The target was an HK97 gp10 family protein from an uncultured Caudovirales phage, possibly a single domain of it. Its site consisted of a loop and the helices around it, and the binder was an antibody Fv.

Target sequence: MANDITMNVNIKNTISSSLAKIQKKLDALPKEAFNEFVKETPIRSGNARRNTKLVGDEIRANYPYAKRLDEGYSQQSPDGMVKPTEAFLQKRMKQILRGK

Starting antibody: VH: EVQLQQSGPELVQPGASVKISCKTSGYTLTNPYMHWVKQSHGKSLEWIGGIYTGDGKTSYKQSFKDKATLTVDKSSSTAYMELNSLTSEDSAVYYCATPRSSYWGQGTLVTVSA VL: DILLTQSPAILSVSPGERVSFSCRASQSIGSYLHWFQQRINGSPRLLIEYASNSASGIPSRFSGSGSGTDFTLTINSVESEDIADYYCQQRRQYPITFGSGTKLEIK

Antibody residues are marked HC (heavy chain) or LC (light chain), and unmarked residues belong to the target. Numbering is sequential along each chain. All structures were predicted by computer, and all outcomes were calculated from their interfaces rather than measured.

## Mutant 1

When LC Tyr50 to Val and LC Tyr94 to Arg were introduced into the starting antibody, the first baseline, predicted binding fell sharply. In CDR-L2, LC Tyr50 had hydrogen-bonded to Asp79 and lain against Lys83, Pro84 and Ala87. In CDR-L3, LC Tyr94 had contacted Gly72, Gln75 and Pro78. The mutant could not be placed reliably on the target, and neither change could be blamed alone. Both were dropped.

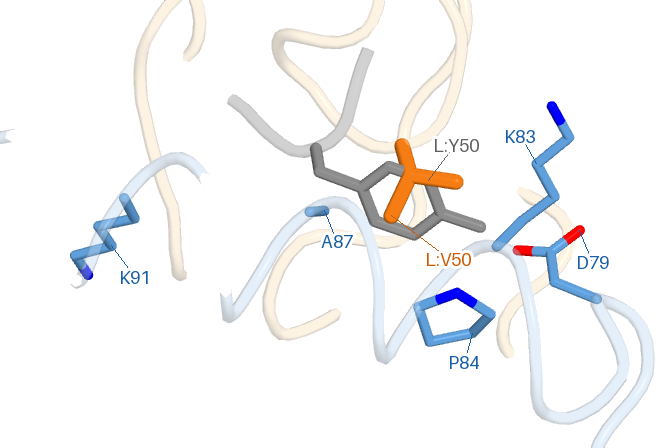
LC Tyr50 to Val, with the old side chain gray, the new one orange, and target residues including Asp79, Lys83 and Pro84 blue. Each close-up shows one of several predicted models, with close polar atoms joined by dashes; a bond that most other predictions lack is treated as absent in the text.

## Mutant 2

The thing to know about HC Ser59 to Tyr with LC Arg91 to Ser is that it left the modelled interaction about the same. The CDR-H2 tyrosine reached Gln75, which serine had only grazed, and hydrogen-bonded to the Tyr73 backbone. In CDR-L3, a salt bridge to Asp79 became a hydrogen bond. Gain and loss may have cancelled, and the baseline stood.

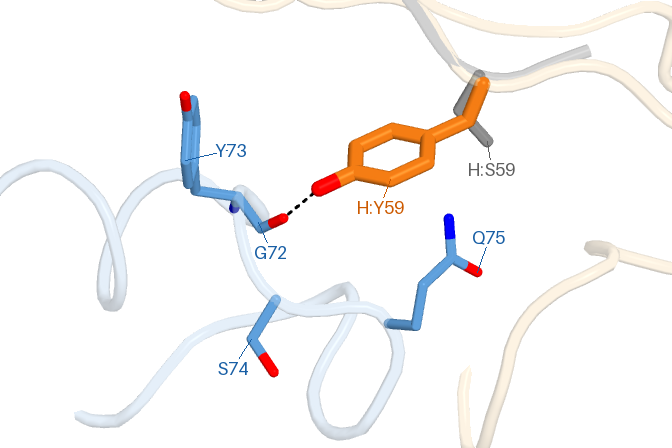
HC Ser59 to Tyr, near target Tyr73 and Gln75.

## Mutant 3

HC Arg100 to Tyr with LC Ser52 to Glu was a gain for predicted binding. The CDR-H3 tyrosine still rested against Asp79 and Lys83, added a hydrogen bond to the Asp70 side chain, and removed a positive charge beside Lys83. In CDR-L2, a serine that had skimmed Lys91 became a glutamate that paired with Lys94. Either change could have suited this lysine-rich helix, and both entered the baseline.

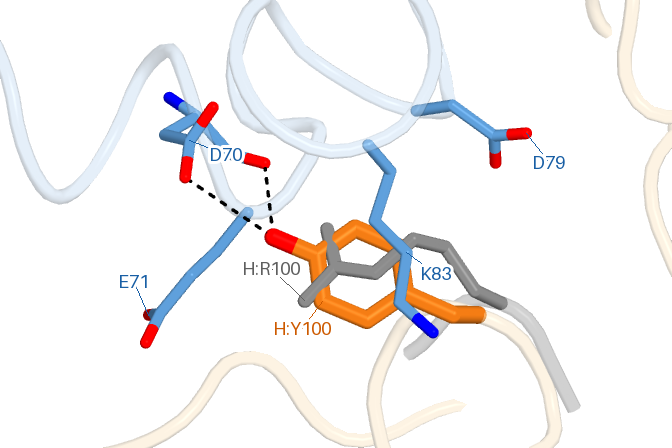
HC Arg100 to Tyr, with target Asp70, Asp79 and Lys83.

## Mutant 4

When LC Arg91 to Lys was introduced, computed binding declined. Lysine kept both the packing and the salt bridge with Asp79, so the local contacts did not explain the result. Farther away, LC Glu52 lost its bridge to Lys94. Arginine was retained.

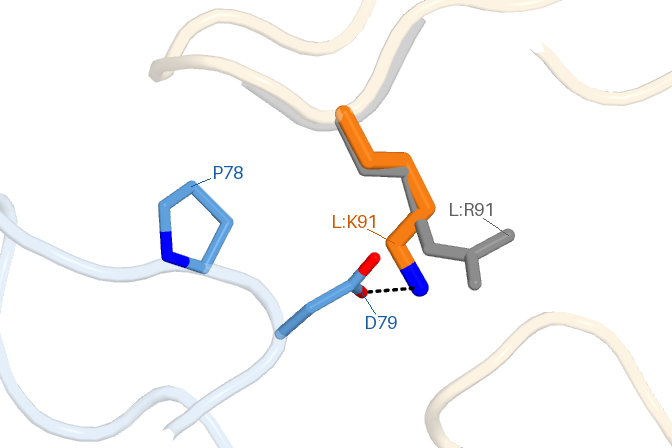
LC Arg91 to Lys, beside target Pro78 and Asp79.

## Mutant 5

HC Pro99 to Leu with LC Arg92 to Gln left the predicted interaction essentially alone. The CDR-H3 leucine touched Glu71 as proline had, while the CDR-L3 glutamine gave up a salt bridge to Glu40. New contacts from HC Pro32 and HC Tyr52 to Glu71 may have compensated. Neither mutation was kept.

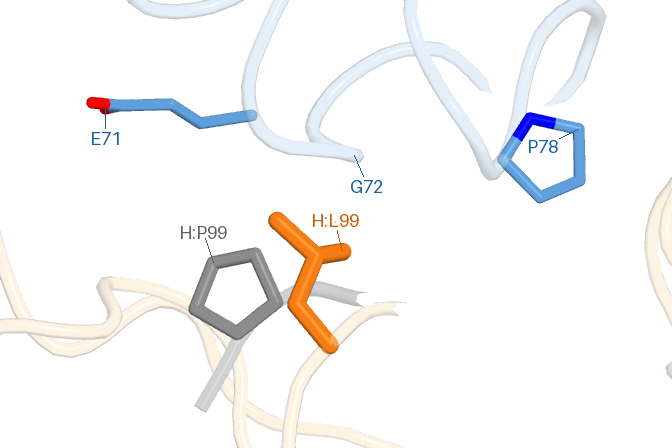
HC Pro99 to Leu, near target Glu71, Gly72 and Pro78.

## Mutant 6

HC Tyr100 to Lys with LC Tyr94 to Phe was a loss for modelled binding. Both positions kept their packing, but hydrogen bonds to the Asp70 side chain and the Gly72 backbone disappeared. Lysine also returned a positive charge to the vicinity of Lys83, a plausible cost. The pair was discarded.

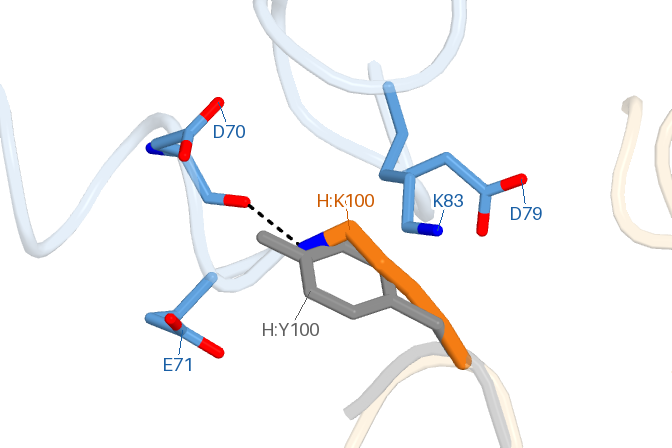
HC Tyr100 to Lys, with target Asp70, Asp79 and Lys83.

## Mutant 7

When LC Tyr94 to Phe was introduced alone, predicted binding held steady. Without the hydroxyl, the bond to Gly72 was lost, but the ring still covered Gln75 and Pro78, and a backbone hydrogen bond formed with Gln75. This pointed to HC Lys100 as the likelier problem in the previous mutant. The baseline was unchanged.

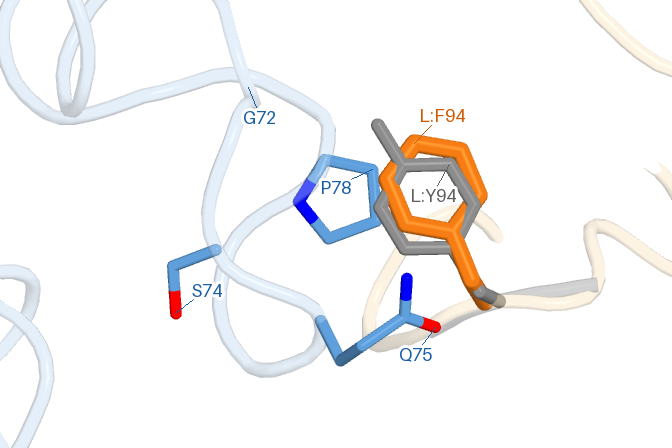
LC Tyr94 to Phe, near target Gly72, Gln75 and Pro78.

## Mutant 8

The thing to know about HC Lys57 to Met is that it made little difference to the computed interaction. Both side chains leaned on Tyr73, suggesting that this CDR-H2 contact did not need a charge. Lysine stayed.

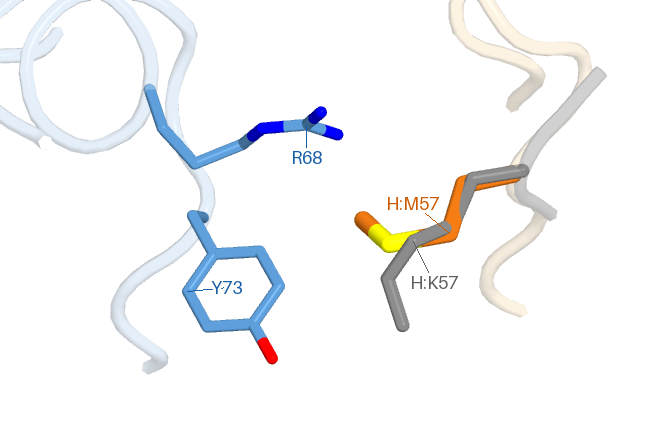
HC Lys57 to Met near target Arg68 and Tyr73, with the old binder laid onto the new pose.

## Mutant 9

HC Pro99 to Trp was predicted to be binding-neutral. The larger residue kept the Glu71 contact, reached Asp70 and hydrogen-bonded to the Pro78 backbone. However, other HC residues lost contacts with Arg68, Tyr73 and the Asp70 backbone, perhaps offsetting those additions. It was not carried forward.

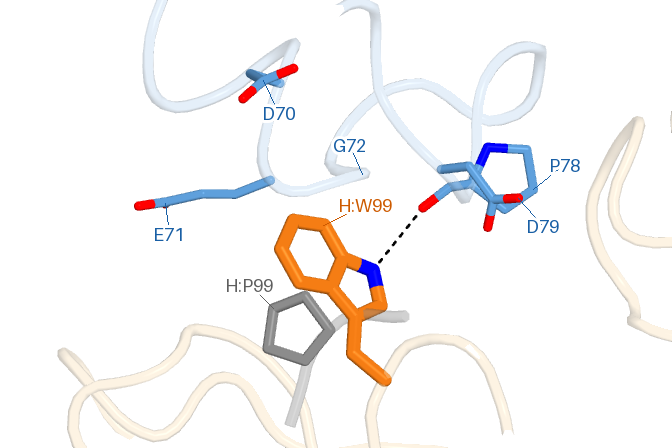
HC Pro99 to Trp, with target Asp70, Glu71 and Pro78.

## Mutant 10

When HC Tyr100 to Arg and LC Tyr94 to Phe were combined, expected binding declined. Arginine lost the hydrogen bonds to Asp70 and set its positive charge close to Lys83, while phenylalanine still met Gln75 and Pro78. Since the phenylalanine alone had been neutral, arginine was the probable cause. The baseline kept both tyrosines.

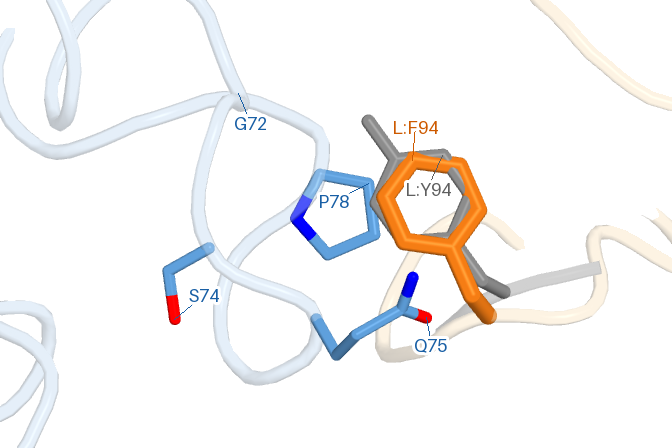
LC Tyr94 to Phe, beside target Gly72, Ser74, Gln75 and Pro78.

## Mutant 11

LC Tyr94 to Trp strengthened the predicted interaction. Tryptophan preserved the Gly72 hydrogen bond and the packing against Gln75 and Pro78, and its backbone gained hydrogen bonds to Gln75. Unlike phenylalanine, it offered a hydrogen-bond donor along with a broader ring, which may have fitted the loop better. LC Glu52 also gained a salt bridge to Lys91. This mutant became the baseline.

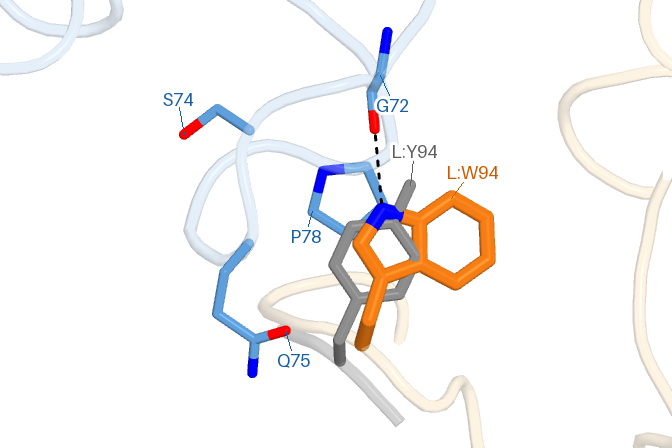
LC Tyr94 to Trp, with target Gly72, Gln75 and Pro78.

## Mutant 12

HC Lys57 to Leu with LC Arg91 to Tyr was a large loss for computed binding. The original residues had contacted Tyr73 and Asp79, respectively. Tyrosine could not supply the salt bridge to Asp79, but with no trustworthy model of the complex, the cause remained uncertain. Both mutations were dropped.

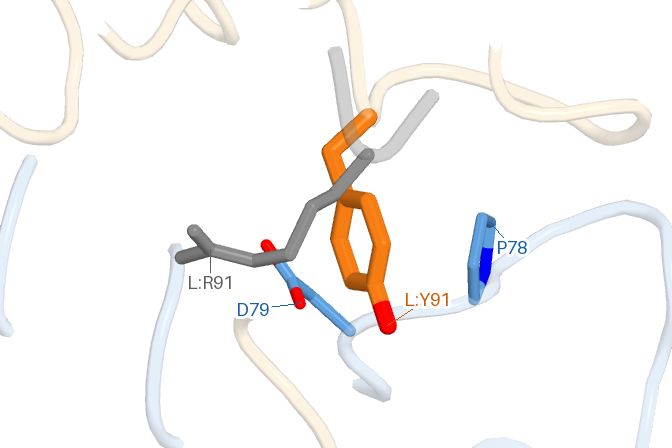
LC Arg91 to Tyr, near target Pro78 and Asp79.

## Mutant 13

When LC Tyr50 to Gln and LC Arg91 to Gln were introduced, predicted binding dropped steeply. Both original residues had held Asp79, and the pair removed an aromatic ring and a positive charge together. That may have undone an anchor, although the antibody's placement was again too uncertain to tell. The baseline stood.

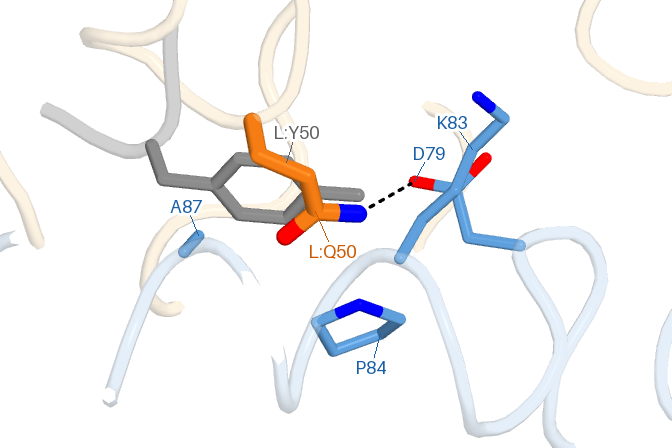
LC Tyr50 to Gln, with target Asp79, Lys83, Pro84 and Ala87.

## Mutant 14

The thing to know about LC Arg92 to Thr with LC Trp94 to Asn is that it greatly weakened the modelled interaction. Threonine lost the Glu40 salt bridge and a hydrogen bond to the Gln76 backbone. Asparagine still bonded to Gln75 but let go of Gly72 and Pro78. New hydrogen bonds elsewhere apparently could not make up for these losses, and the pair was rejected.

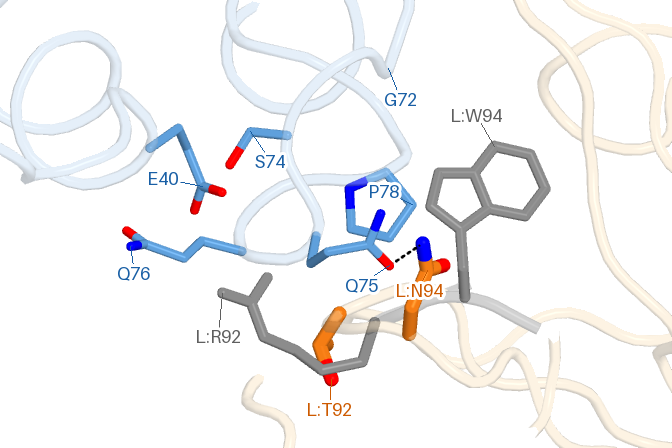
LC Trp94 to Asn and LC Arg92 to Thr, with target Glu40, Gly72, Gln75, Gln76 and Pro78.

## Mutant 15

LC Tyr32 to Lys was a gain for predicted binding. The CDR-L1 tyrosine had hydrogen-bonded to Glu40 and rested against it and Pro84. Lysine replaced these contacts with a salt bridge to Glu40, suggesting that a complementary charge was worth more here than a ring. It joined the baseline.

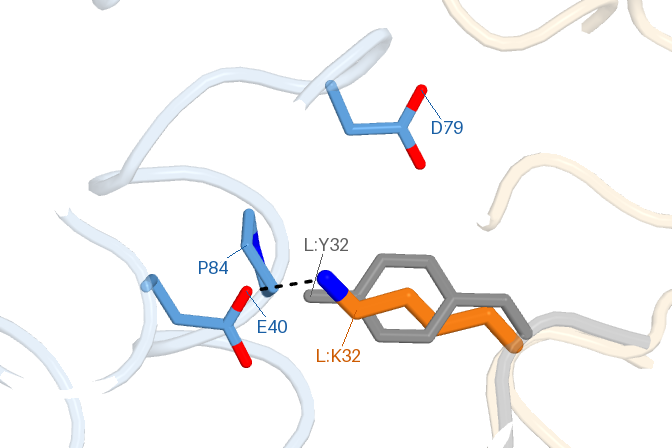
LC Tyr32 to Lys, near target Glu40, Asp79 and Pro84.

## The final antibody

The best design carried HC Arg100 to Tyr, LC Tyr32 to Lys, LC Ser52 to Glu and LC Tyr94 to Trp. It was predicted to bind far better than the starting antibody, with a confidently modelled interface.

Final antibody: VH: EVQLQQSGPELVQPGASVKISCKTSGYTLTNPYMHWVKQSHGKSLEWIGGIYTGDGKTSYKQSFKDKATLTVDKSSSTAYMELNSLTSEDSAVYYCATPYSSYWGQGTLVTVSA VL: DILLTQSPAILSVSPGERVSFSCRASQSIGSKLHWFQQRINGSPRLLIEYAENSASGIPSRFSGSGSGTDFTLTINSVESEDIADYYCQQRRQWPITFGSGTKLEIK

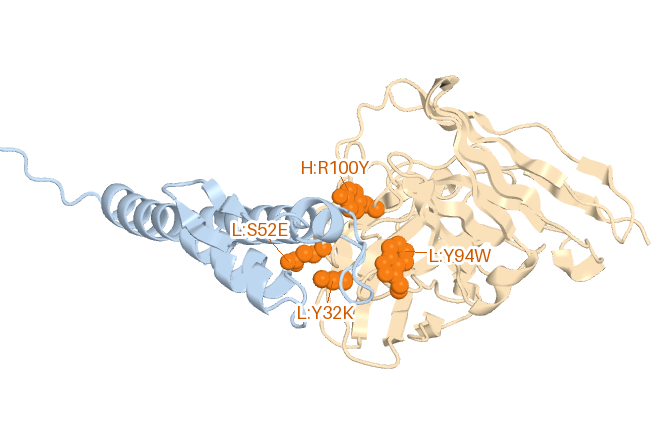
The final complex, with the target pale blue, the antibody pale orange and the mutated side chains as orange spheres.

## What the target wanted

The predictions favored aromatic side chains at the heart of the site: tryptophan at LC 94 against Gly72, Gln75 and Pro78, and tyrosine at HC 100 against Asp79 and Lys83. LC Tyr50 linked Asp79 to the neighboring helix and seemed worth preserving, though it was replaced only in double mutants. HC Tyr52, never mutated, covered Glu71 and Tyr73.

Around these rings, the models favored complementary charges: LC Lys32 for Glu40, LC Arg91 for Asp79, and LC Glu49 and LC Glu52 for Lys83 and Lys91. They argued against a positive charge at HC 100 and against lysine at LC 91. Pairs that removed the ring at LC 50 or LC 94, or put tyrosine or glutamine at LC 91, fared worst, while extra bulk at HC 99 brought no predicted benefit.